The target is a carboxymuconolactone decarboxylase family protein.

Target sequence: MPEQETTPRLAGYLDKQQPDLYATLTHYSQQLVDEADRVGIPRKTLELINYLCSQINGCAFCLDLHHRRALKYGETEQRLSLVAVYREVGLFEAAEVLAMKIAEQITRMSTSRPSAELFAEAREHYSDEQISVICMAAIGINAFNRLSILSEHPVRVAKK

Starting minibinder: RRRRRELFRRLKAESRRQIDEEFEDGDDGDDDDEYALQQYMMSNADDLKAEARAQGIDDFFIVF

The predicted pose of the binder on its target:
């Protein structure tokens, strides 16, 4: 069974094949971060969204990237190791849990629609404008996850 | 204008050196390095914008 040598899915990375579309996506990401700052969504919360979505989608490049970025913005190794069970573990604030629930339902939208009840609960902790930014953050990371998975971006090995 | 492009080239070169210090070389050469570099710069956008502001450039954006 000679399965070691895989043929790439695509002729090259999507960011290389479609550089202008990719540039638009990176501009979206920069605007999203600016908007989150403006409406008061913490960078640490954005990184929890990014990390959870990358974990659900299985994007190795994105998961590795967002692990490092989350630590930069004040996350801990313990909290990140437990994001997969964020509903159960009791280490996340109510607002953080709600942001992650929204991101998870958006990521799994093909299997079930996000519930009105979740958004009603989220309004107890976030303004409508903050909720819209959370939604757009989840949409954005899902696009990057798909781009990176399809492109087969490798994870770079960290030096000791 | 010309000051912005020069600053961007310098910041990009510094980011590439930082990646080379932190990570082993990728198998796919320049394609791996460029995507990782772009995402590294996005992760450090606050630091890059702050340096641009210190050099008198208030509207600096990361453009690839």
């Amino acid at each position: 069974m000679p399965e070691q040598e895989t043929t790439p899915r695509l002729a090259g990375y999507l960011d290389k094949q479609q550089p202008d579309l990719y540039a638009t996506l990176t501009h979206y990401s920069q605007q999203l971060v600016d908007e989150a700052d403006r409406v008061g969504i913490p960078r640490k919360t954005l990184e929890l969204i990014n990390y959870l979505c990358s974990q659900i989608n299985g994007c190795a490049f994105c998961l590795d990237l967002h692990h490092r970025r989350a630590l930069k913005y004040g996350e801990t190794e313990q909290r990140l190791s437990l994001v997969a069970v964020y509903r159960e573990v009791g280490l996340f604030e109510a607002a953080e849990v709600l942001a992650m629930k929204i991101a998870e339902q958006i990521t799994r939208m093909s299997t079930s629609r996000p519930s009105a009840e979740l958004f009603a609960e989220a309004r107890e902790h976030y303004s409508d404008e903050q909720i819209s930014v959370i939604c757009m953050a989840a949409i954005g990371i899902n696009a990057f996850n798909r781009l990176s998975i399809l492109s087969e971006h490798p994870v770079r090995v960290a030096k000791k | 204008r010309r000051r912005r492009r020069e600053l961007f080239r310098r910041l990009k070169a510094e980011s590439r050196r930082q990646i080379d210090e932190e990570f082993e070389d990728g198998d796919d050469g320049d394609d791996d390095d460029e995507y990782a570099l772009q995402q590294y710069m996005m992760s450090n956008a606050d630091d890059l914008k702050a340096e641009a502001r210190a050099q008198g450039i208030d509207d600096f954006f990361i453009v690839f």

The structures and effects described here are a model's predictions, and nothing was measured in a lab.

What does Glu34Asp do in the binder's second helix?

Result: The mutant is predicted to bind better and becomes the reference. Glu34 only grazes target Lys16, whereas the shorter Asp34 forms a salt bridge with target Arg156. Binder Glu22 also pairs with target Arg68, while some contacts with target Tyr13 and Pro154 fade. The charge is unchanged, so its placement probably matters.

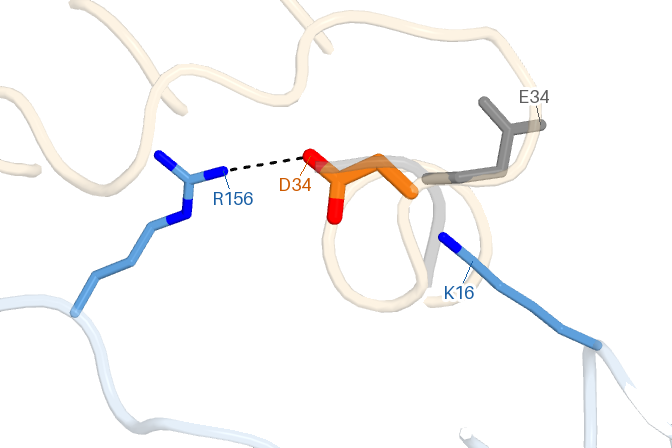
Glu34Asp is shown beside target Lys16 and Arg156, with the old side chain gray, the new one orange and target residues blue. Dashes in these pictures mark polar contacts in a single prediction; the text goes by what most predictions agree on, which may be fewer bonds.

How does Tyr35Phe/Asp47Glu/Lys49Arg/Phe61Arg compare?

Result: Predicted affinity is about the same, and the reference stays. In the second helix, Phe35 keeps tyrosine's contacts with target Asp15, Tyr22, Phe61 and His153, but loses Leu147. Glu47 and Arg49 conserve the charges and the salt bridges to target Lys72 and Asp34, respectively. In the binder's tail, Arg61 hydrogen-bonds to target His27 but gives up Gln30 and Gln31.

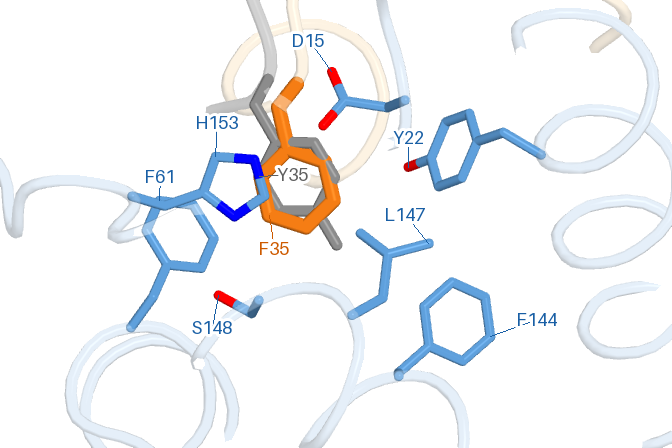
Tyr35Phe is shown among target residues including Tyr22, Phe61, Leu147 and His153.

What happens with Asp32Ala/Phe61Tyr?

Result: Predicted affinity is much higher, and both substitutions enter the reference. Asp32, early in the second helix, has no lasting partner, while the small, nonpolar Ala32 nestles against target Tyr13 and Pro154. Tyr61 retains the ring's contacts with target His27, Gln30 and Gln31 and adds a hydrogen bond to target Asp34. Shedding an unpaired charge and adding a hydroxyl could each contribute, but their shares cannot be separated.

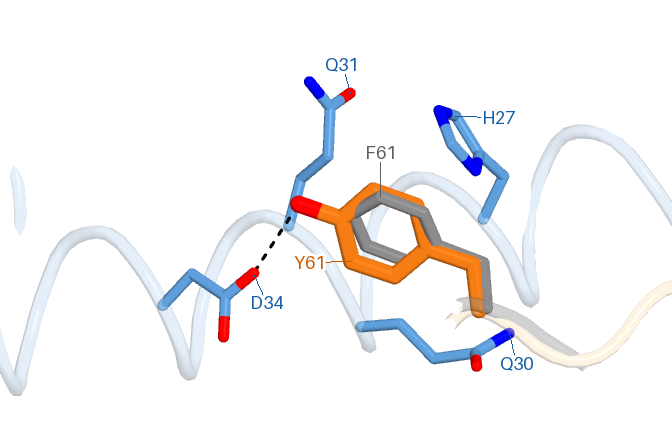
Binder Phe61Tyr is shown with target His27, Gln30, Gln31 and Asp34.

What is the effect of Ile19Phe/Asp20Asn/Gly26Ser/Ala45Leu?

Result: This mutant is predicted to bind more tightly and takes over as the reference. Phe19 in the first helix and Ser26 in the following loop both lie against target Arg156, which their predecessors hardly reach. An aromatic ring suits arginine's flat, charged end, and the serine supplies a hydrogen bond. Asn20 preserves a backbone hydrogen bond with target Lys159, and Leu45 extends from the second helix to target Gln30. These additions apparently outweigh lost packing elsewhere, including that of binder Met42 against target Thr26.

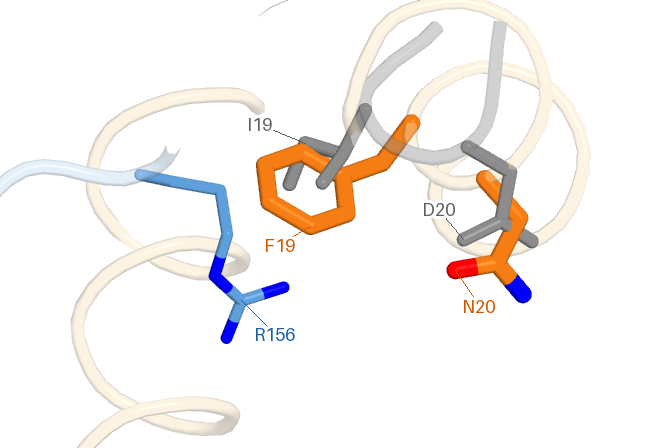
Asp20Asn and Ile19Phe are shown with target Arg156.

How does Glu22Trp/Asp34Lys/Asp46Gln/Asp47Gln fare?

Result: It is far less likely to bind, by the model, and is dropped. In the reference, binder Asp34, Asp46 and Asp47 pair with target Lys16, Arg43 and Lys72, respectively, and the backbone of Glu22 bonds to that of target Lys159. The mutant cannot be placed reliably, so its contacts are unknown. Removing so much negative charge opposite basic residues is a plausible cause.

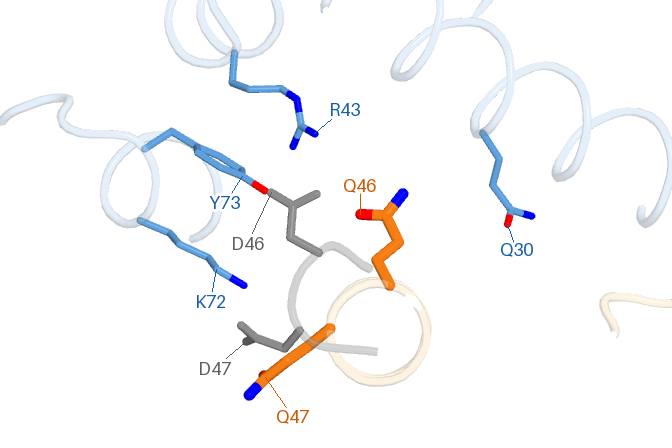
Asp46Gln and Asp47Gln are laid onto the reference pose near target Gln30, Arg43, Lys72 and Tyr73.

What does Met42Leu do on its own?

Result: Predicted binding is essentially unchanged, so Met42 stays. Both side chains reach from the second helix to target Gln30, and leucine also meets target Thr26. Either nonpolar residue seems adequate, and the added contact brings no clear benefit.

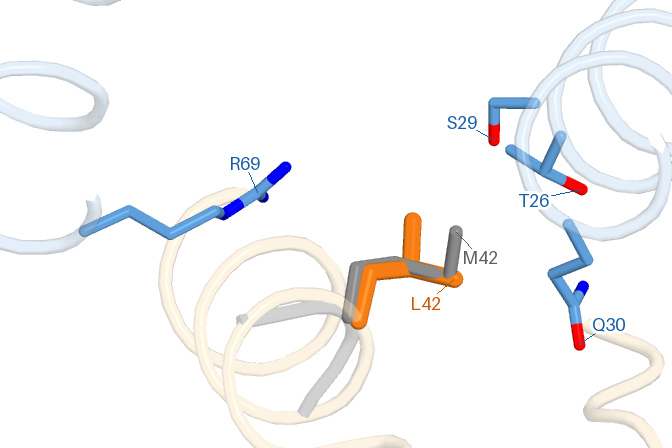
Met42Leu is shown with target Thr26, Ser29, Gln30 and Arg69.

What follows from Phe23Glu/Asp31Phe/Tyr35Asn/Ala36Met?

Result: The mutant is predicted to bind far worse and is not kept. In the reference, loop residue Phe23 rests against target Arg68, Arg156 and Ala158, and Tyr35 fills the largely aromatic pocket around target Tyr22, Phe61 and His153. Asp31 touches target Tyr13 and Lys16, while Ala36 makes little contact. No dependable pose emerges for the mutant. Trading the rings at 23 and 35 for smaller polar groups probably costs packing, though the other substitutions may contribute.

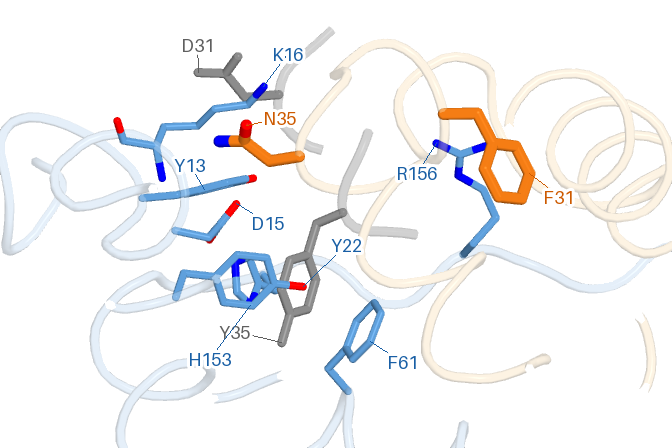
Tyr35Asn and Asp31Phe are overlaid on the reference pose near target Tyr13, Lys16, Tyr22, Phe61 and His153.

What about Glu21Arg/Asp28Leu/Asp31Asn/Leu45Arg?

Result: The model finds it about as likely to bind, and the reference is retained. Binder position 21 remains at the fringe, Leu28 still touches target Pro154, and Asn31 still meets target Tyr13 and Lys16. Arg45 adds a hydrogen bond to target Gln30 and a salt bridge to target Asp34. Such polar links compete with water, which may be why they yield no net gain.

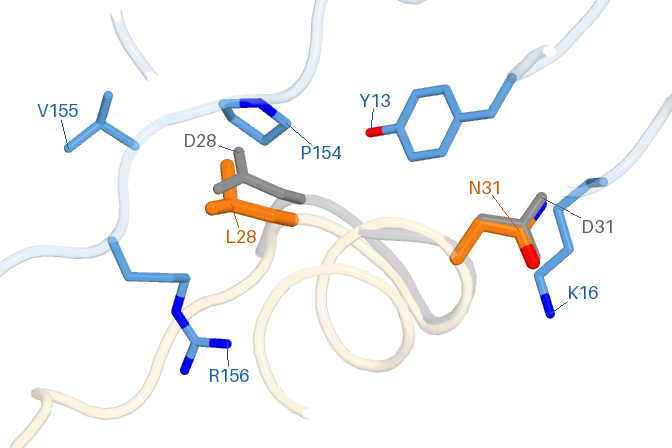
Asp31Asn and Asp28Leu are shown with target Tyr13, Lys16, Pro154, Val155 and Arg156.

How does the binder respond to Phe23Met/Tyr35Leu?

Result: It is predicted to bind more weakly, so neither substitution is kept. Met23 holds on to target Arg156 and Ala158 but loses Arg68. Leu35 reaches target Phe61 and His153 but no longer Asp15, Tyr22 or Leu147, and binder Gln38 loses its hydrogen bond to target Tyr22. Both replacements are hydrophobic, which suggests that a ring's size and flat shape matter at one or both positions.

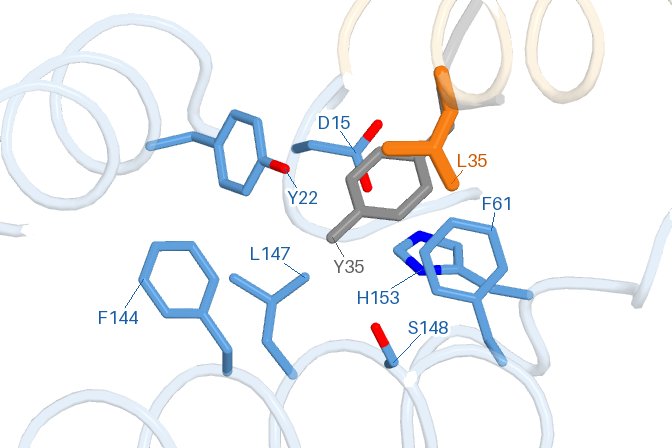
Tyr35Leu is shown among target residues including Asp15, Tyr22, Phe61, Leu147 and His153.

What does Glu24Phe/Tyr35Phe/Ile62Ser/Phe64Gln change?

Result: Predicted affinity is much lower, and the reference stands. In the loop, Phe24 keeps the backbone pairing with target Val157. Phe35 loses target Leu147, and binder Gln38 no longer bonds to target Tyr22. In the tail, Ser62 lacks Ile62's backbone hydrogen bond to target Gln30, and Gln64 gives up Phe64's packing against target Tyr22 and Thr26. Since Tyr35Phe is tolerated in an earlier combination, the loosened tail is the likelier cause, though it is not tested alone.

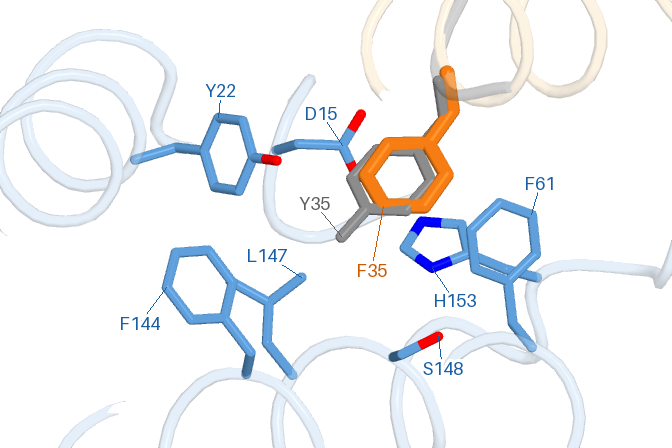
Tyr35Phe is shown with nearby target residues, including Tyr22, Phe61, Phe144 and Leu147.

Where does Asp28Ala/Tyr35Phe leave the design?

Result: It is predicted to bind about equally well and is not adopted. Ala28 still contacts target Pro154, and Phe35 again keeps its pocket neighbors except target Leu147. Target Arg156 loses a hydrogen bond with binder Ser26 but gains one with the backbone of Ala32. The hydroxyl at position 35 appears dispensable here.

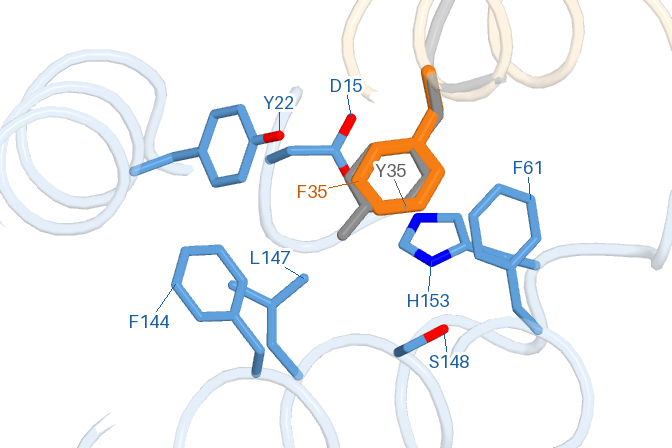
Tyr35Phe is shown in the pocket that includes target Asp15, Tyr22, Phe61 and His153.

What comes of Asp34Glu/Tyr61Met?

Result: Predicted affinity hardly moves, and the reference remains. Glu34 loses the salt bridge to target Lys16. Met61 touches target His27, which is also Tyr61's only steady partner in this reference. Both positions changed in earlier gains, so their value may depend on the surrounding design. The contacts do not explain why the salt bridge can be spared.

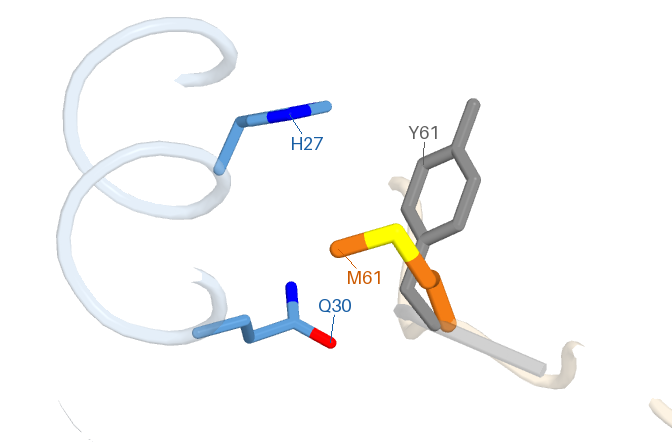
Binder Tyr61Met is shown with target His27 and Gln30.

How does Asn20Asp/Glu21Asp/Ala36Leu/Ser43Trp turn out?

Result: The combination is expected to hurt binding and is set aside. Positions 20 and 21 meet target Lys159 as before, and Leu36 gains contact with target Phe61 and Arg156. In the second helix, Ser43 hydrogen-bonds to target Arg69 and, through its backbone, Lys72. Trp43 spreads over both and Arg68 without those bonds, and neighboring Asn44 also loses its bond to target Lys72. Bulk may be a poor substitute for hydrogen bonding at this basic patch.

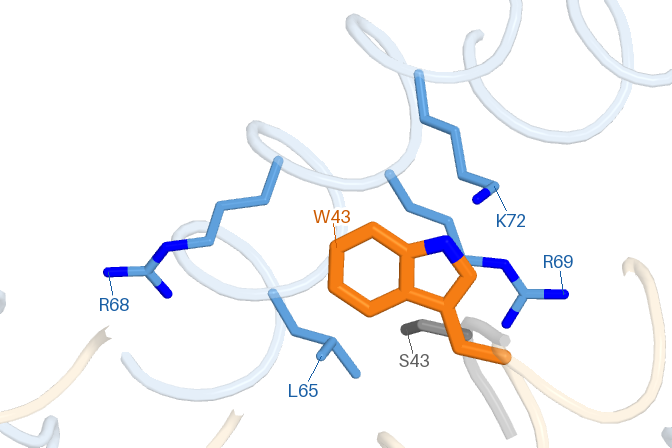
Ser43Trp is shown with target Leu65, Arg68, Arg69 and Lys72.

What does Asn44His do alone?

Result: It is expected neither to help nor to hurt, so Asn44 stays. Histidine merely brushes target Lys72, where asparagine makes a hydrogen bond. Meanwhile, binder Tyr61 regains its bond to target Asp34. The lost bond may be minor, or the changes may offset each other.

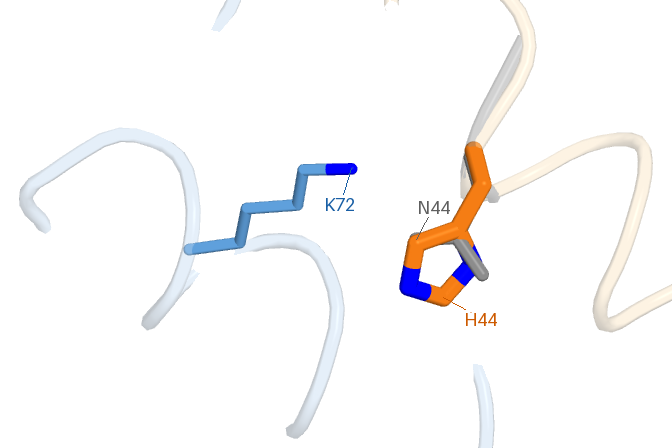
Asn44His is shown beside target Lys72.

What is the outcome of Asp31Asn/Gln39Tyr?

Result: The mutant is predicted to bind much more weakly and is discarded. Asn31 keeps target Tyr13 but loses Lys16. Gln39, in the second helix, hydrogen-bonds to target Tyr22 while lying against target Phe61 and Leu65. Tyr39 retains that packing but bonds to target His66 instead. Because Asp31Asn is tolerated in an earlier mutant, suspicion falls on position 39, where the ring may fit poorly or the Tyr22 bond may be missed.

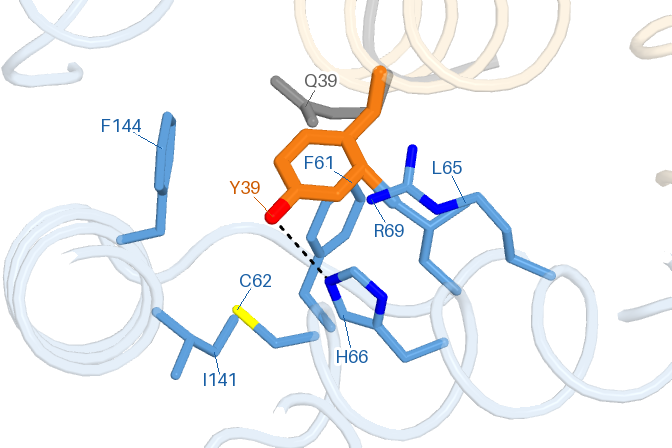
Gln39Tyr is shown among target residues including Phe61, Leu65, His66 and Arg69.

What effect does Asn20Trp/Asp31Trp/Tyr35Ser/Ile62Gln have?

Result: Predicted affinity is far lower, and none of these substitutions is carried forward. In the reference, Asn20 and Ile62 make backbone hydrogen bonds to target Lys159 and Gln30, respectively, Asp31 lies against target Tyr13 and Lys16, and Tyr35 occupies the aromatic pocket. The mutant's placement is too uncertain to reveal new contacts. Serine is probably too small to fill that pocket, although the bulky tryptophans or the altered tail could share the blame.

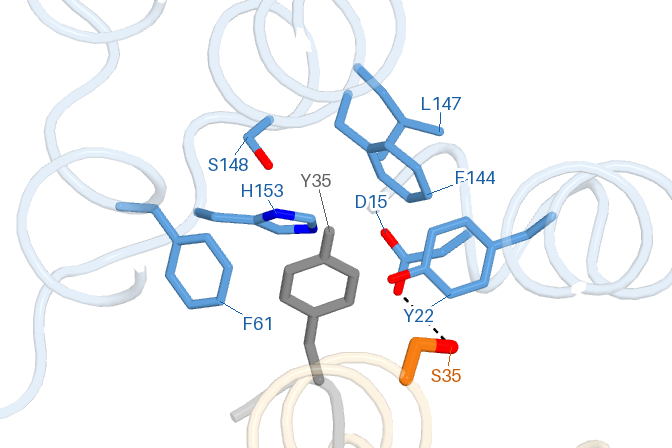
Tyr35Ser is shown with target residues including Asp15, Tyr22, Phe61, Leu147 and His153.

How does Gln38His compare with the reference?

Result: Predicted affinity is similar, and Gln38 is retained. Histidine preserves the hydrogen bond from the second helix to target Tyr22, and binder Ala36 picks up contact with target Arg156. Either polar side chain seems able to fill this role.

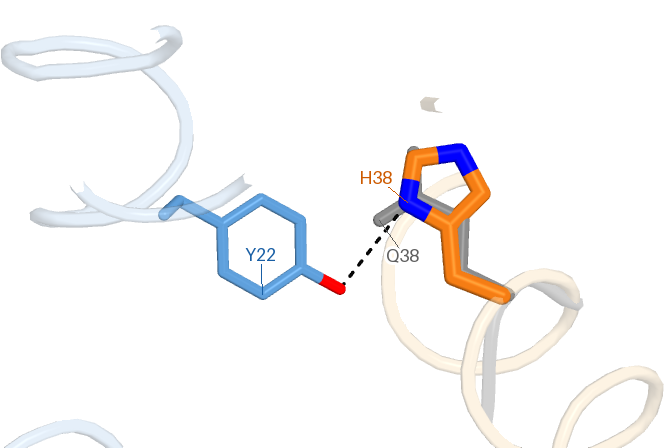
Gln38His is shown beside target Tyr22.

Which design comes out best overall?

It is the standing reference, which carries Ile19Phe/Asp20Asn/Gly26Ser/Asp32Ala/Glu34Asp/Ala45Leu/Phe61Tyr. It is predicted to bind far better than the starting minibinder, and its interface is modelled with confidence.

Final minibinder: RRRRRELFRRLKAESRRQFNEEFEDSDDGDDADDYALQQYMMSNLDDLKAEARAQGIDDFYIVF

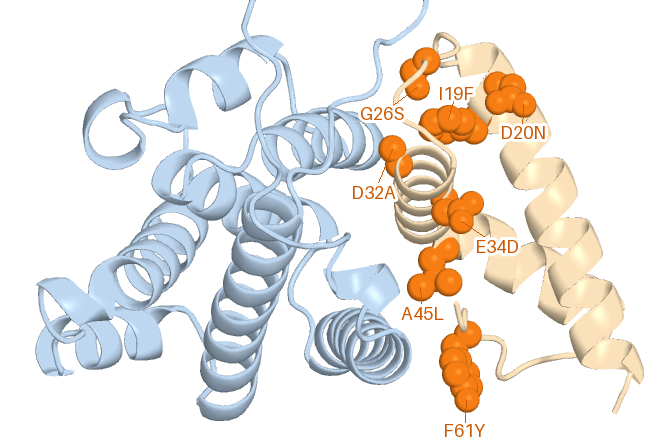
The whole final complex is shown with the target pale blue, the binder pale orange and the side chains that differ from the start as orange spheres.

What does this target want from a binder?

The predictions favor a second helix anchored by an aromatic ring at binder position 35, in the pocket around target Tyr22, Phe61 and His153. Tyrosine fits and phenylalanine can serve, while every mutant with leucine, asparagine or serine there is predicted to bind worse. Further along the helix, they favor glutamine at 39 and glutamine or histidine at 38 to hydrogen-bond with target Tyr22, methionine or leucine at 42, and a small, polar serine at 43. Acidic side chains at 34, 46 and 47 complement target Lys16, Arg43 and Lys72.

Around that core, the favored design places Phe19, Phe23 and Ser26 against target Arg156, a small Ala32 against target Tyr13 and Pro154, and a nonpolar tail, Ile62 and Phe64, along target Gln30, Thr26 and Tyr22. Binder positions 21, 28, 44, 45 and 61 accept some variety.

The predictions argue against giving up the rings at 23 and 35, putting large rings at 39 or 43, removing several acidic residues at once, or making 62 and 64 polar. Each of these cautions comes from substitutions made together, so the role of any single position remains an inference.